# Reading a nanobody interface with a Streptomyces repressor

The starting design is a 116-residue nanobody set against the lactose phosphotransferase system repressor of an unclassified Streptomyces, or possibly one domain of it.

Target sequence: MPRAQRTPGRGLPCEERRELIAGTVRTKGRVRVADLVRELGVSRMTIHRDLQHLDARGLVRRIRSGADSVDPVGPPDPVGPVDPTASTAPAA

Starting nanobody: EVQLVESGGGLVQAGGSLRLSCAASGSTSRVRSMGWYRQAPGKQRVVVASIRNDGTAYYSNSVKGRFTISRDNAKNTVYLQMNSLKPEDTAVYYCWLLDSNYILYWGQGTQVTVSS

Folding the sequences together gives this model.
Amino acid sequence: MPRAQRTPGRGLPCEERRELIAGTVRTKGRVRVADLVRELGVSRMTIHRDLQHLDARGLVRRIRSGADSVDPVGPPDPVGPVDPTASTAPAA
Amino acid sequence: EVQLVESGGGLVQAGGSLRLSCAASGSTSRVRSMGWYRQAPGKQRVVVASIRNDGTAYYSNSVKGRFTISRDNAKNTVYLQMNSLKPEDTAVYYCWLLDSNYILYWGQGTQVTVSS
């Protein structure tokens, strides 16, 4: 079942927002929650929830107050069509 | 790499229209999505609109019905048609591009000023 999730505030649809977060982490290598709040205009709680979700899917590595890239410039696209079974790529 | 160049900003009276363009130059993987954020003076940056490679578009509630996002896949260019502009639309508008490798690019921004 797809999650038909509407962000309660004003922001991109949940999945698209999470893609931008993953993209920010991958592009910069490391980001802080505060930077994501500022850049994407959503609450700190929303960012924490998104990072938890992305970490569980292996798309970022959560750290204290932010996230690290799991693969700064990886050869495979870890998320083509969305696939909840996508594996983590720890060697990067 | 990829550079994003915004154009079409400027000064316009309330009720008027502007069309913003954002062209990606350089070599990139397939585009996953493109879109626009804006930041008014002293305010937090907020989403305006986005469009995915399949044409699915999203609009923030503040611009829905007034703004239209579209793209030209052959040119890797996104457009934002802004109609019925209001003073509260005054902001720096930033385009972004997310490619299939999750590399996110931001433009430098273009100023839109809506006078009453």

Residues are numbered sequentially along each chain, not by an antibody scheme. However plausible they look, all structures and binding effects here are computed rather than measured.

The nanobody's CDR3 lies along the target helix bearing Glu19, Gly23, Arg26 and Thr27. Its Arg32 and Arg52 form salt bridges with target Glu19, while its Tyr58 rests on the target's Gly11–Pro13 loop. Framework residues cover target Leu12 and Leu40.

Each variant adds mutations to the template, meaning the best design so far, and is compared with it.

## 1. Positions 50, 58 and 102

With aspartate in place of Ser50, glutamate in place of Tyr58 and isoleucine in place of Tyr102, the modelled interface deteriorates sharply. No reliable pose emerges. In the template, Ser50 hydrogen-bonds to target Glu16, so an aspartate there may be repelled. The aromatic rings that cover the target's loop and helix are also gone.

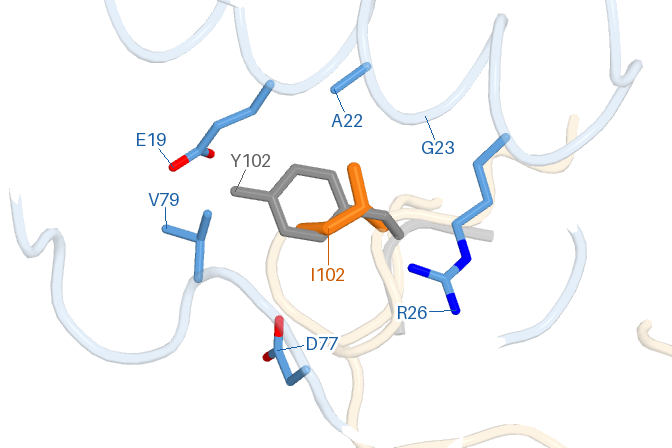
Isoleucine in place of Tyr102, overlaid on the template's pose near target Glu19, Ala22 and Gly23, with the old side chain gray, the new one orange and the target blue. In every panel, a dashed line is a polar contact in that particular model; the text goes by what most predictions agree on, which may be fewer bonds.

## 2. Positions 33, 58 and 100

Threonine in place of Ser33, with arginine in place of both Tyr58 and Ser100, gives a far poorer predicted binder. Its placement is uncertain. The serines have little or no target contact, so suspicion falls on losing Tyr58, which hydrogen-bonds to the backbone of target Gly11 and lies against Leu12 and Pro13.

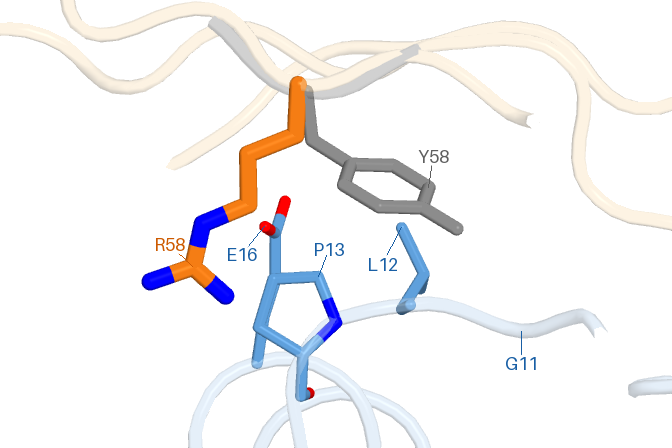
Arginine in place of Tyr58, overlaid on the template's pose beside target Gly11, Leu12 and Pro13.

## 3. Positions 52, 101 and 102

Lysine in place of each of Arg52, Asn101 and Tyr102 is expected to reduce affinity greatly. The model cannot settle on a pose. Lysine keeps the charge of Arg52 but lacks its forked tip, which may matter for pairing with target Glu19. Tyr102's ring contact with the helix goes too.

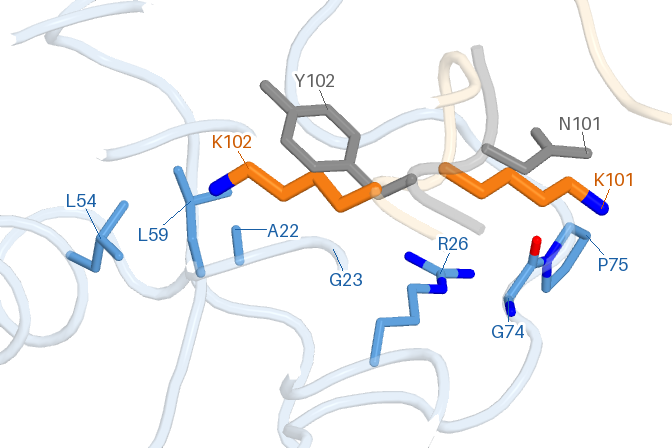
Lysines in place of Tyr102 and Asn101, overlaid on the template's pose near target Ala22, Gly23 and Arg26.

## 4. Positions 32 and 104

A variant with tyrosine in place of Arg32 and alanine in place of Leu104 scores far below the template. It has no dependable pose. Tyrosine cannot reproduce the salt bridge to target Glu19, and alanine is probably too short to cover target Gly23 and Thr24 as leucine does.

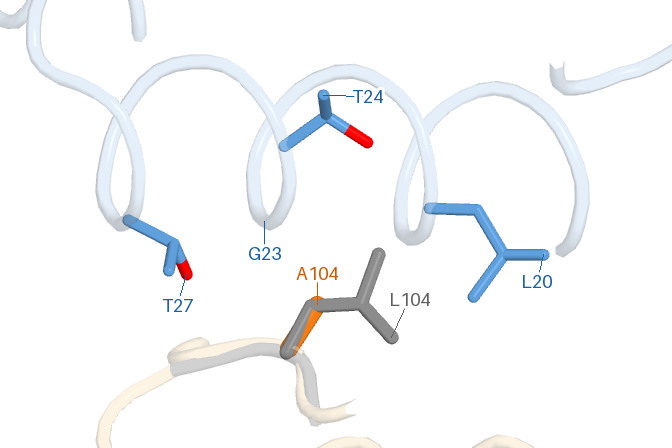
Alanine in place of Leu104, overlaid on the template's pose by target Leu20, Gly23, Thr24 and Thr27.

## 5. Positions 58 and 100

Valine in place of Tyr58 and tyrosine in place of Ser100 are predicted to destabilize the complex severely. The docking becomes unclear. Ser100 has no lasting target contact, making valine the likelier culprit: it has neither a flat ring for the target loop nor a donor for Gly11.

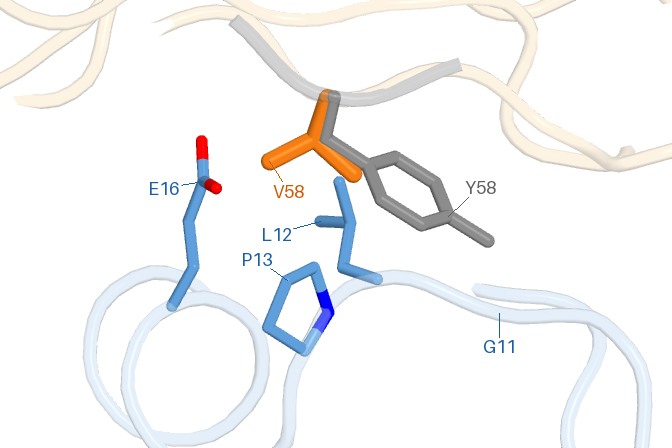
Valine in place of Tyr58, overlaid on the template's pose at target Gly11, Leu12 and Pro13.

## 6. Positions 56 and 58

With lysine in place of Thr56 and histidine in place of Tyr58, the modelled interface improves. Histidine, another ring able to donate a hydrogen bond, keeps the bond to target Gly11 and the packing on Gly11, Leu12 and Pro13. Position 56 makes no consistent contact before or after.

Nearby, the nanobody's Asn61 gains a backbone-to-backbone hydrogen bond with target Gly9. Perhaps the smaller ring lets the loop settle closer, though neither mutation is tested alone. Both carry forward into the new template.

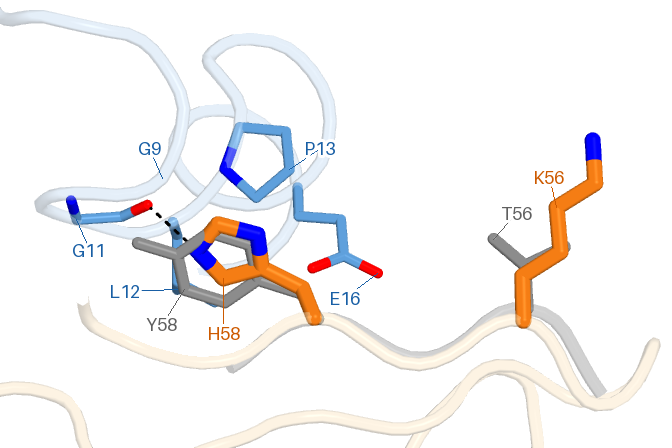
Histidine in place of Tyr58 and lysine in place of Thr56, with target Gly9, Gly11, Leu12 and Pro13.

## 7. Positions 103 and 104

Glutamine in place of Ile103 and tryptophan in place of Leu104 make a much poorer predicted binder. No convincing pose remains. In this template, Leu104 sits against target Leu20, Gly23 and Thr24, and its backbone hydrogen-bonds to Thr27. Tryptophan may be too large there, while glutamine makes the surface facing target Arg26 more polar.

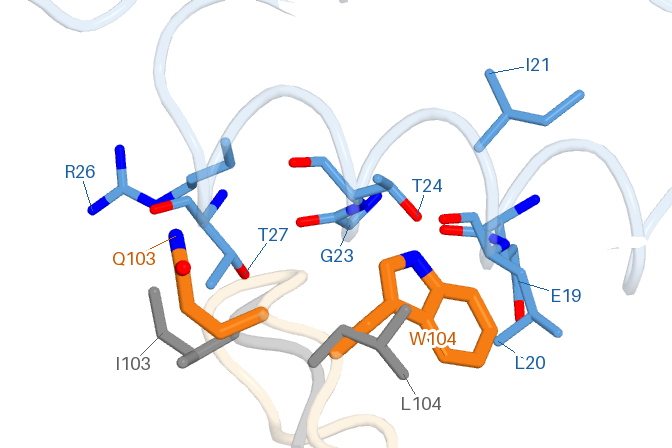
Tryptophan in place of Leu104 and glutamine in place of Ile103, overlaid on the template's pose along target Leu20, Gly23 and Arg26.

## 8. Positions 50 and 58

Asparagine in place of Ser50 and glutamine in place of His58 are expected to reduce affinity drastically. The binding mode is unresolved. Both amides can donate hydrogen bonds, so that ability alone seems insufficient. Target Glu16 may need serine's short reach, and the target loop may need a ring.

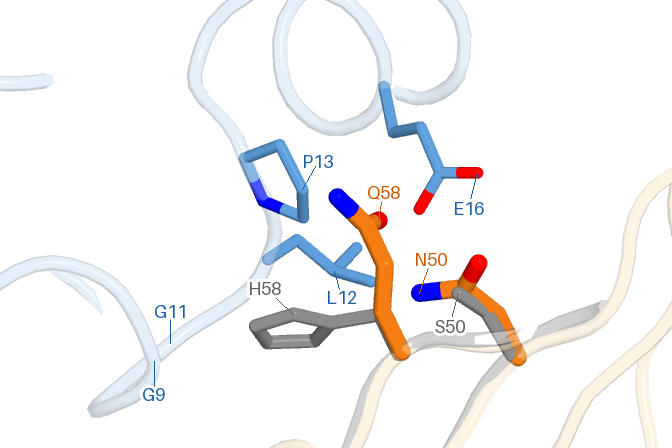
Glutamine in place of His58 and asparagine in place of Ser50, overlaid on the template's pose near target Gly11, Pro13 and Glu16.

## 9. Positions 103 and 104

Pairing glutamine in place of Ile103 with tyrosine in place of Leu104 scores well below the template. As in variant 7, the pose is unreliable. Tyrosine could also crowd target Gly23 and Thr24, but the shared glutamine could explain both results.

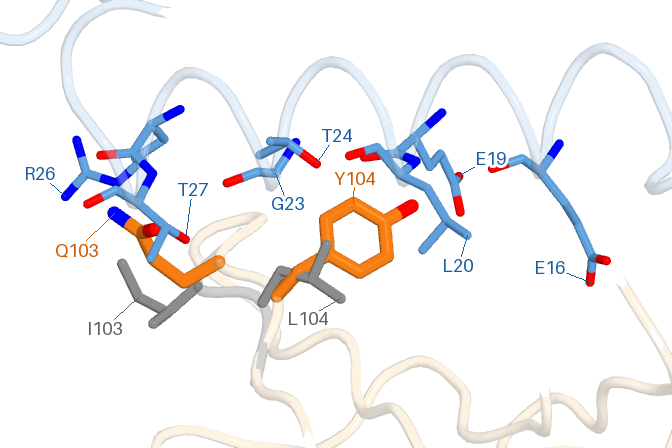
Tyrosine in place of Leu104 and glutamine in place of Ile103, overlaid on the template's pose by target Gly23, Thr24 and Arg26.

## 10. Positions 50, 52 and 104

Given phenylalanine in place of Ser50 and tyrosine in place of both Arg52 and Leu104, the modelled interface deteriorates badly. No trustworthy placement is found. In this template Ser50 hydrogen-bonds to target Glu16 and Arg52 leans on it. Two neutral rings probably suit that acid poorly, and position 104 again gains bulk.

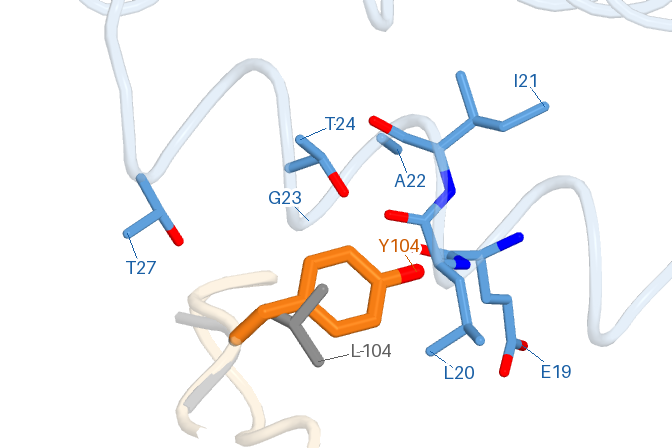
Tyrosine in place of Leu104, overlaid on the template's pose against target Leu20, Gly23 and Thr24.

## 11. Positions 32, 102 and 103

Asparagine in place of each of Arg32, Tyr102 and Ile103 is predicted to destabilize the complex heavily. The nanobody has no clear seat. Short, neutral amides are unlikely to replace either the salt bridge to target Glu19 or the packing around target Ala22 and Arg26.

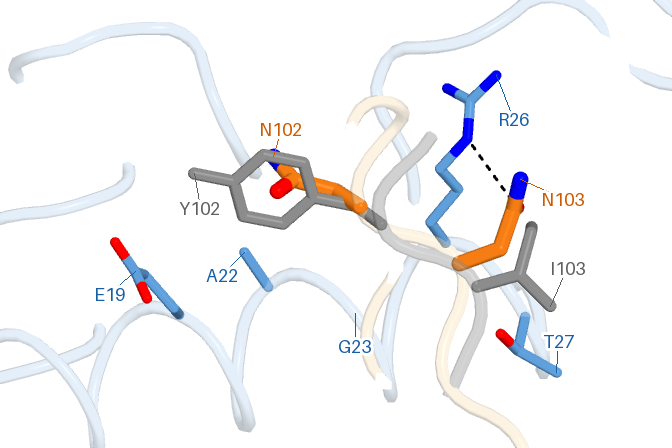
Asparagines in place of Tyr102 and Ile103, with target Glu19, Ala22, Gly23 and Arg26.

## 12. Positions 28, 101 and 103

Isoleucine in place of Thr28, glycine in place of Asn101 and phenylalanine in place of Ile103 yield a far poorer predicted binder. Position 28 stays out of contact, Gly101 keeps the backbone hydrogen bond to target Arg26, and Phe103 touches both Arg26 and Pro75.

However, the nanobody shifts. Its Tyr102 reaches target Leu59 and its Trp106 reaches Gly80 and Pro81, while its Tyr37 leaves target Leu12 and Leu40 and its Gln44 loses a hydrogen bond to Val37. The new contacts apparently cannot repay those framework losses.

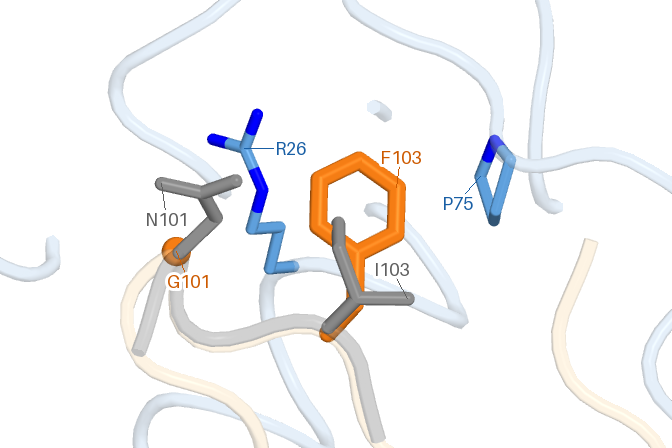
Phenylalanine in place of Ile103 and glycine in place of Asn101 near target Arg26 and Pro75, with the template overlaid on the variant's pose.

## 13. Positions 52 and 103

Serine in place of Arg52 and glycine in place of Ile103 are expected to reduce affinity steeply. The pose becomes doubtful. Both mutations shrink side chains that rest on the target, at Glu16 and Arg26 respectively, and the first also removes a positive charge beside an acidic patch.

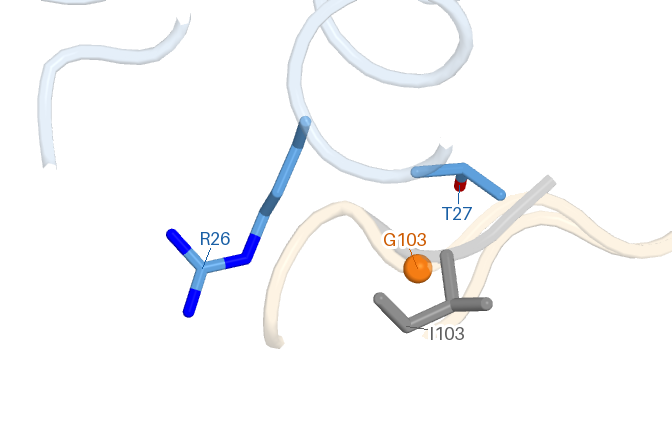
Glycine in place of Ile103, with target Arg26 and Thr27.

## 14. Positions 28, 31 and 102

With serine in place of Thr28, lysine in place of Val31 and leucine in place of Tyr102, the variant scores below the template. Neither CDR1 position holds the target before or after. Tyr102 lies against target Glu19, Ala22 and Gly23, whereas leucine only grazes Ala22, Gly23, Arg26 and Leu59. That looser fit may contribute, though the effect is not isolated.

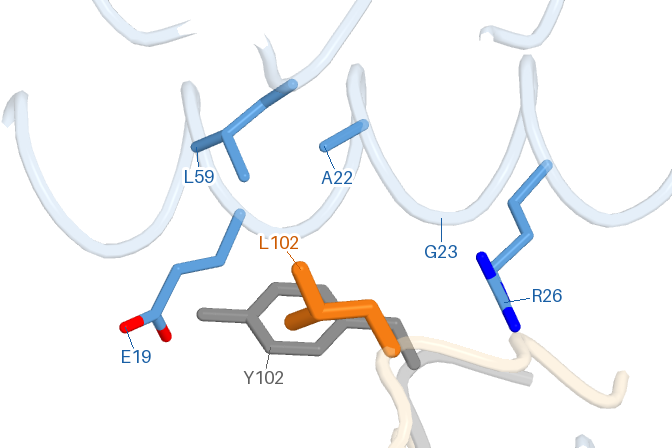
Leucine in place of Tyr102, with target Glu19, Ala22, Gly23, Arg26 and Leu59.

## 15. Positions 58 and 59

Phenylalanine in place of His58 and tryptophan in place of Tyr59 make the modelled interface deteriorate greatly. No pose is credible. Phenylalanine keeps a ring but cannot hydrogen-bond to target Gly11, suggesting that a ring alone is not enough. Added bulk at position 59, which only brushes target Gly9, could also be responsible.

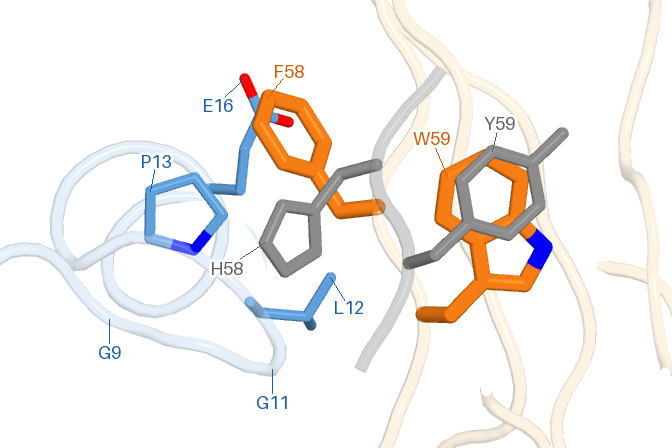
Phenylalanine in place of His58 and tryptophan in place of Tyr59, with target Gly9, Gly11, Leu12 and Pro13.

## 16. Positions 101, 102 and 103

Arginine in place of Asn101, glycine in place of Tyr102 and phenylalanine in place of Ile103 are expected to enhance affinity. Arg101 preserves the backbone hydrogen bond to target Arg26. Gly102 gives up tyrosine's packing and only skims the helix, while Phe103 extends isoleucine's contact with target Arg26 to include Thr27.

Phenylalanine also appears in variant 12, so it is no guarantee of success. Glycine may give the loop freedom to seat the ring, but the contacts do not establish this. All three mutations join the template.

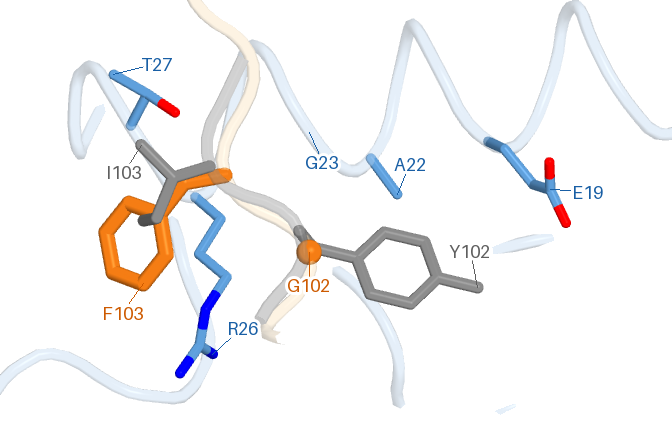
Glycine in place of Tyr102 and phenylalanine in place of Ile103, with target Ala22, Gly23, Arg26 and Thr27.

## 17. Positions 33, 98 and 103

Glutamate in place of Ser33, tyrosine in place of Leu98 and methionine in place of Phe103 are predicted to destabilize the complex strongly. The model finds no firm pose. Ser33 makes no regular contact, but glutamate could bring negative charge near target Glu16. Tyrosine may crowd target Glu19, where Leu98 rests, and methionine lacks the flat face covering target Arg26 and Thr27.

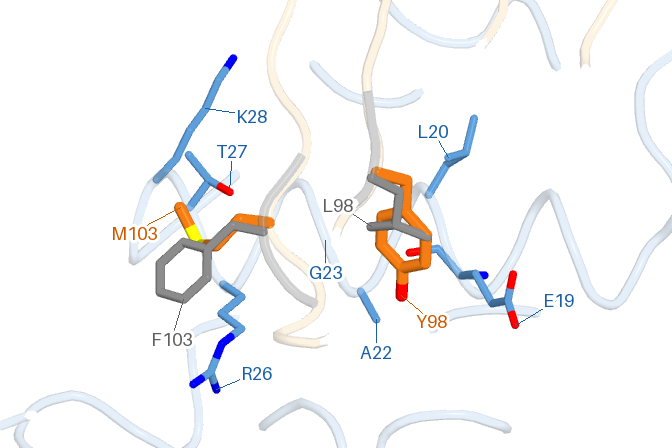
Tyrosine in place of Leu98 and methionine in place of Phe103, overlaid on the template's pose near target Glu19, Arg26 and Thr27.

## What this target wants

Variant 16 is the best design, carrying Lys56, His58, Arg101, Gly102 and Phe103. It is a far better predicted binder than the start, although confidence in its modelled interface is only moderate.

Final nanobody: EVQLVESGGGLVQAGGSLRLSCAASGSTSRVRSMGWYRQAPGKQRVVVASIRNDGKAHYSNSVKGRFTISRDNAKNTVYLQMNSLKPEDTAVYYCWLLDSRGFLYWGQGTQVTVSS

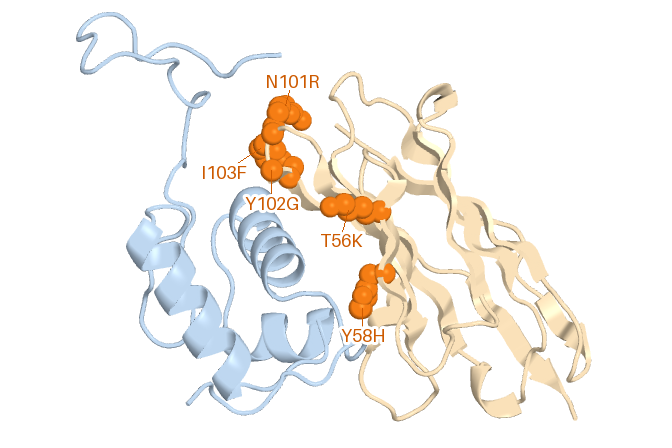
The final complex, with the target pale blue, the nanobody pale orange and the side chains changed from the start as orange spheres.

The predictions favor a ring that can donate a hydrogen bond at nanobody position 58, facing the target's Gly11–Pro13 loop. For target Glu16 and Glu19, they favor a small hydroxyl at position 50 and arginine at 52. Along the helix, they favor leucine at 104 and the Arg101–Gly102–Phe103 combination, with backbone hydrogen bonds to target Arg26 and Thr27. The nanobody's Tyr37, Val47, Trp96 and Trp106, never mutated here, supply hydrophobic cover for target Leu12, Leu20 and Leu40.

The predictions disfavor acids or bulky rings near target Glu16, smaller or aromatic replacements for Leu104, polar side chains at 103, and shifts that pull the framework away. Since every variant combines mutations, these preferences are inferences from patterns rather than tests of single residues.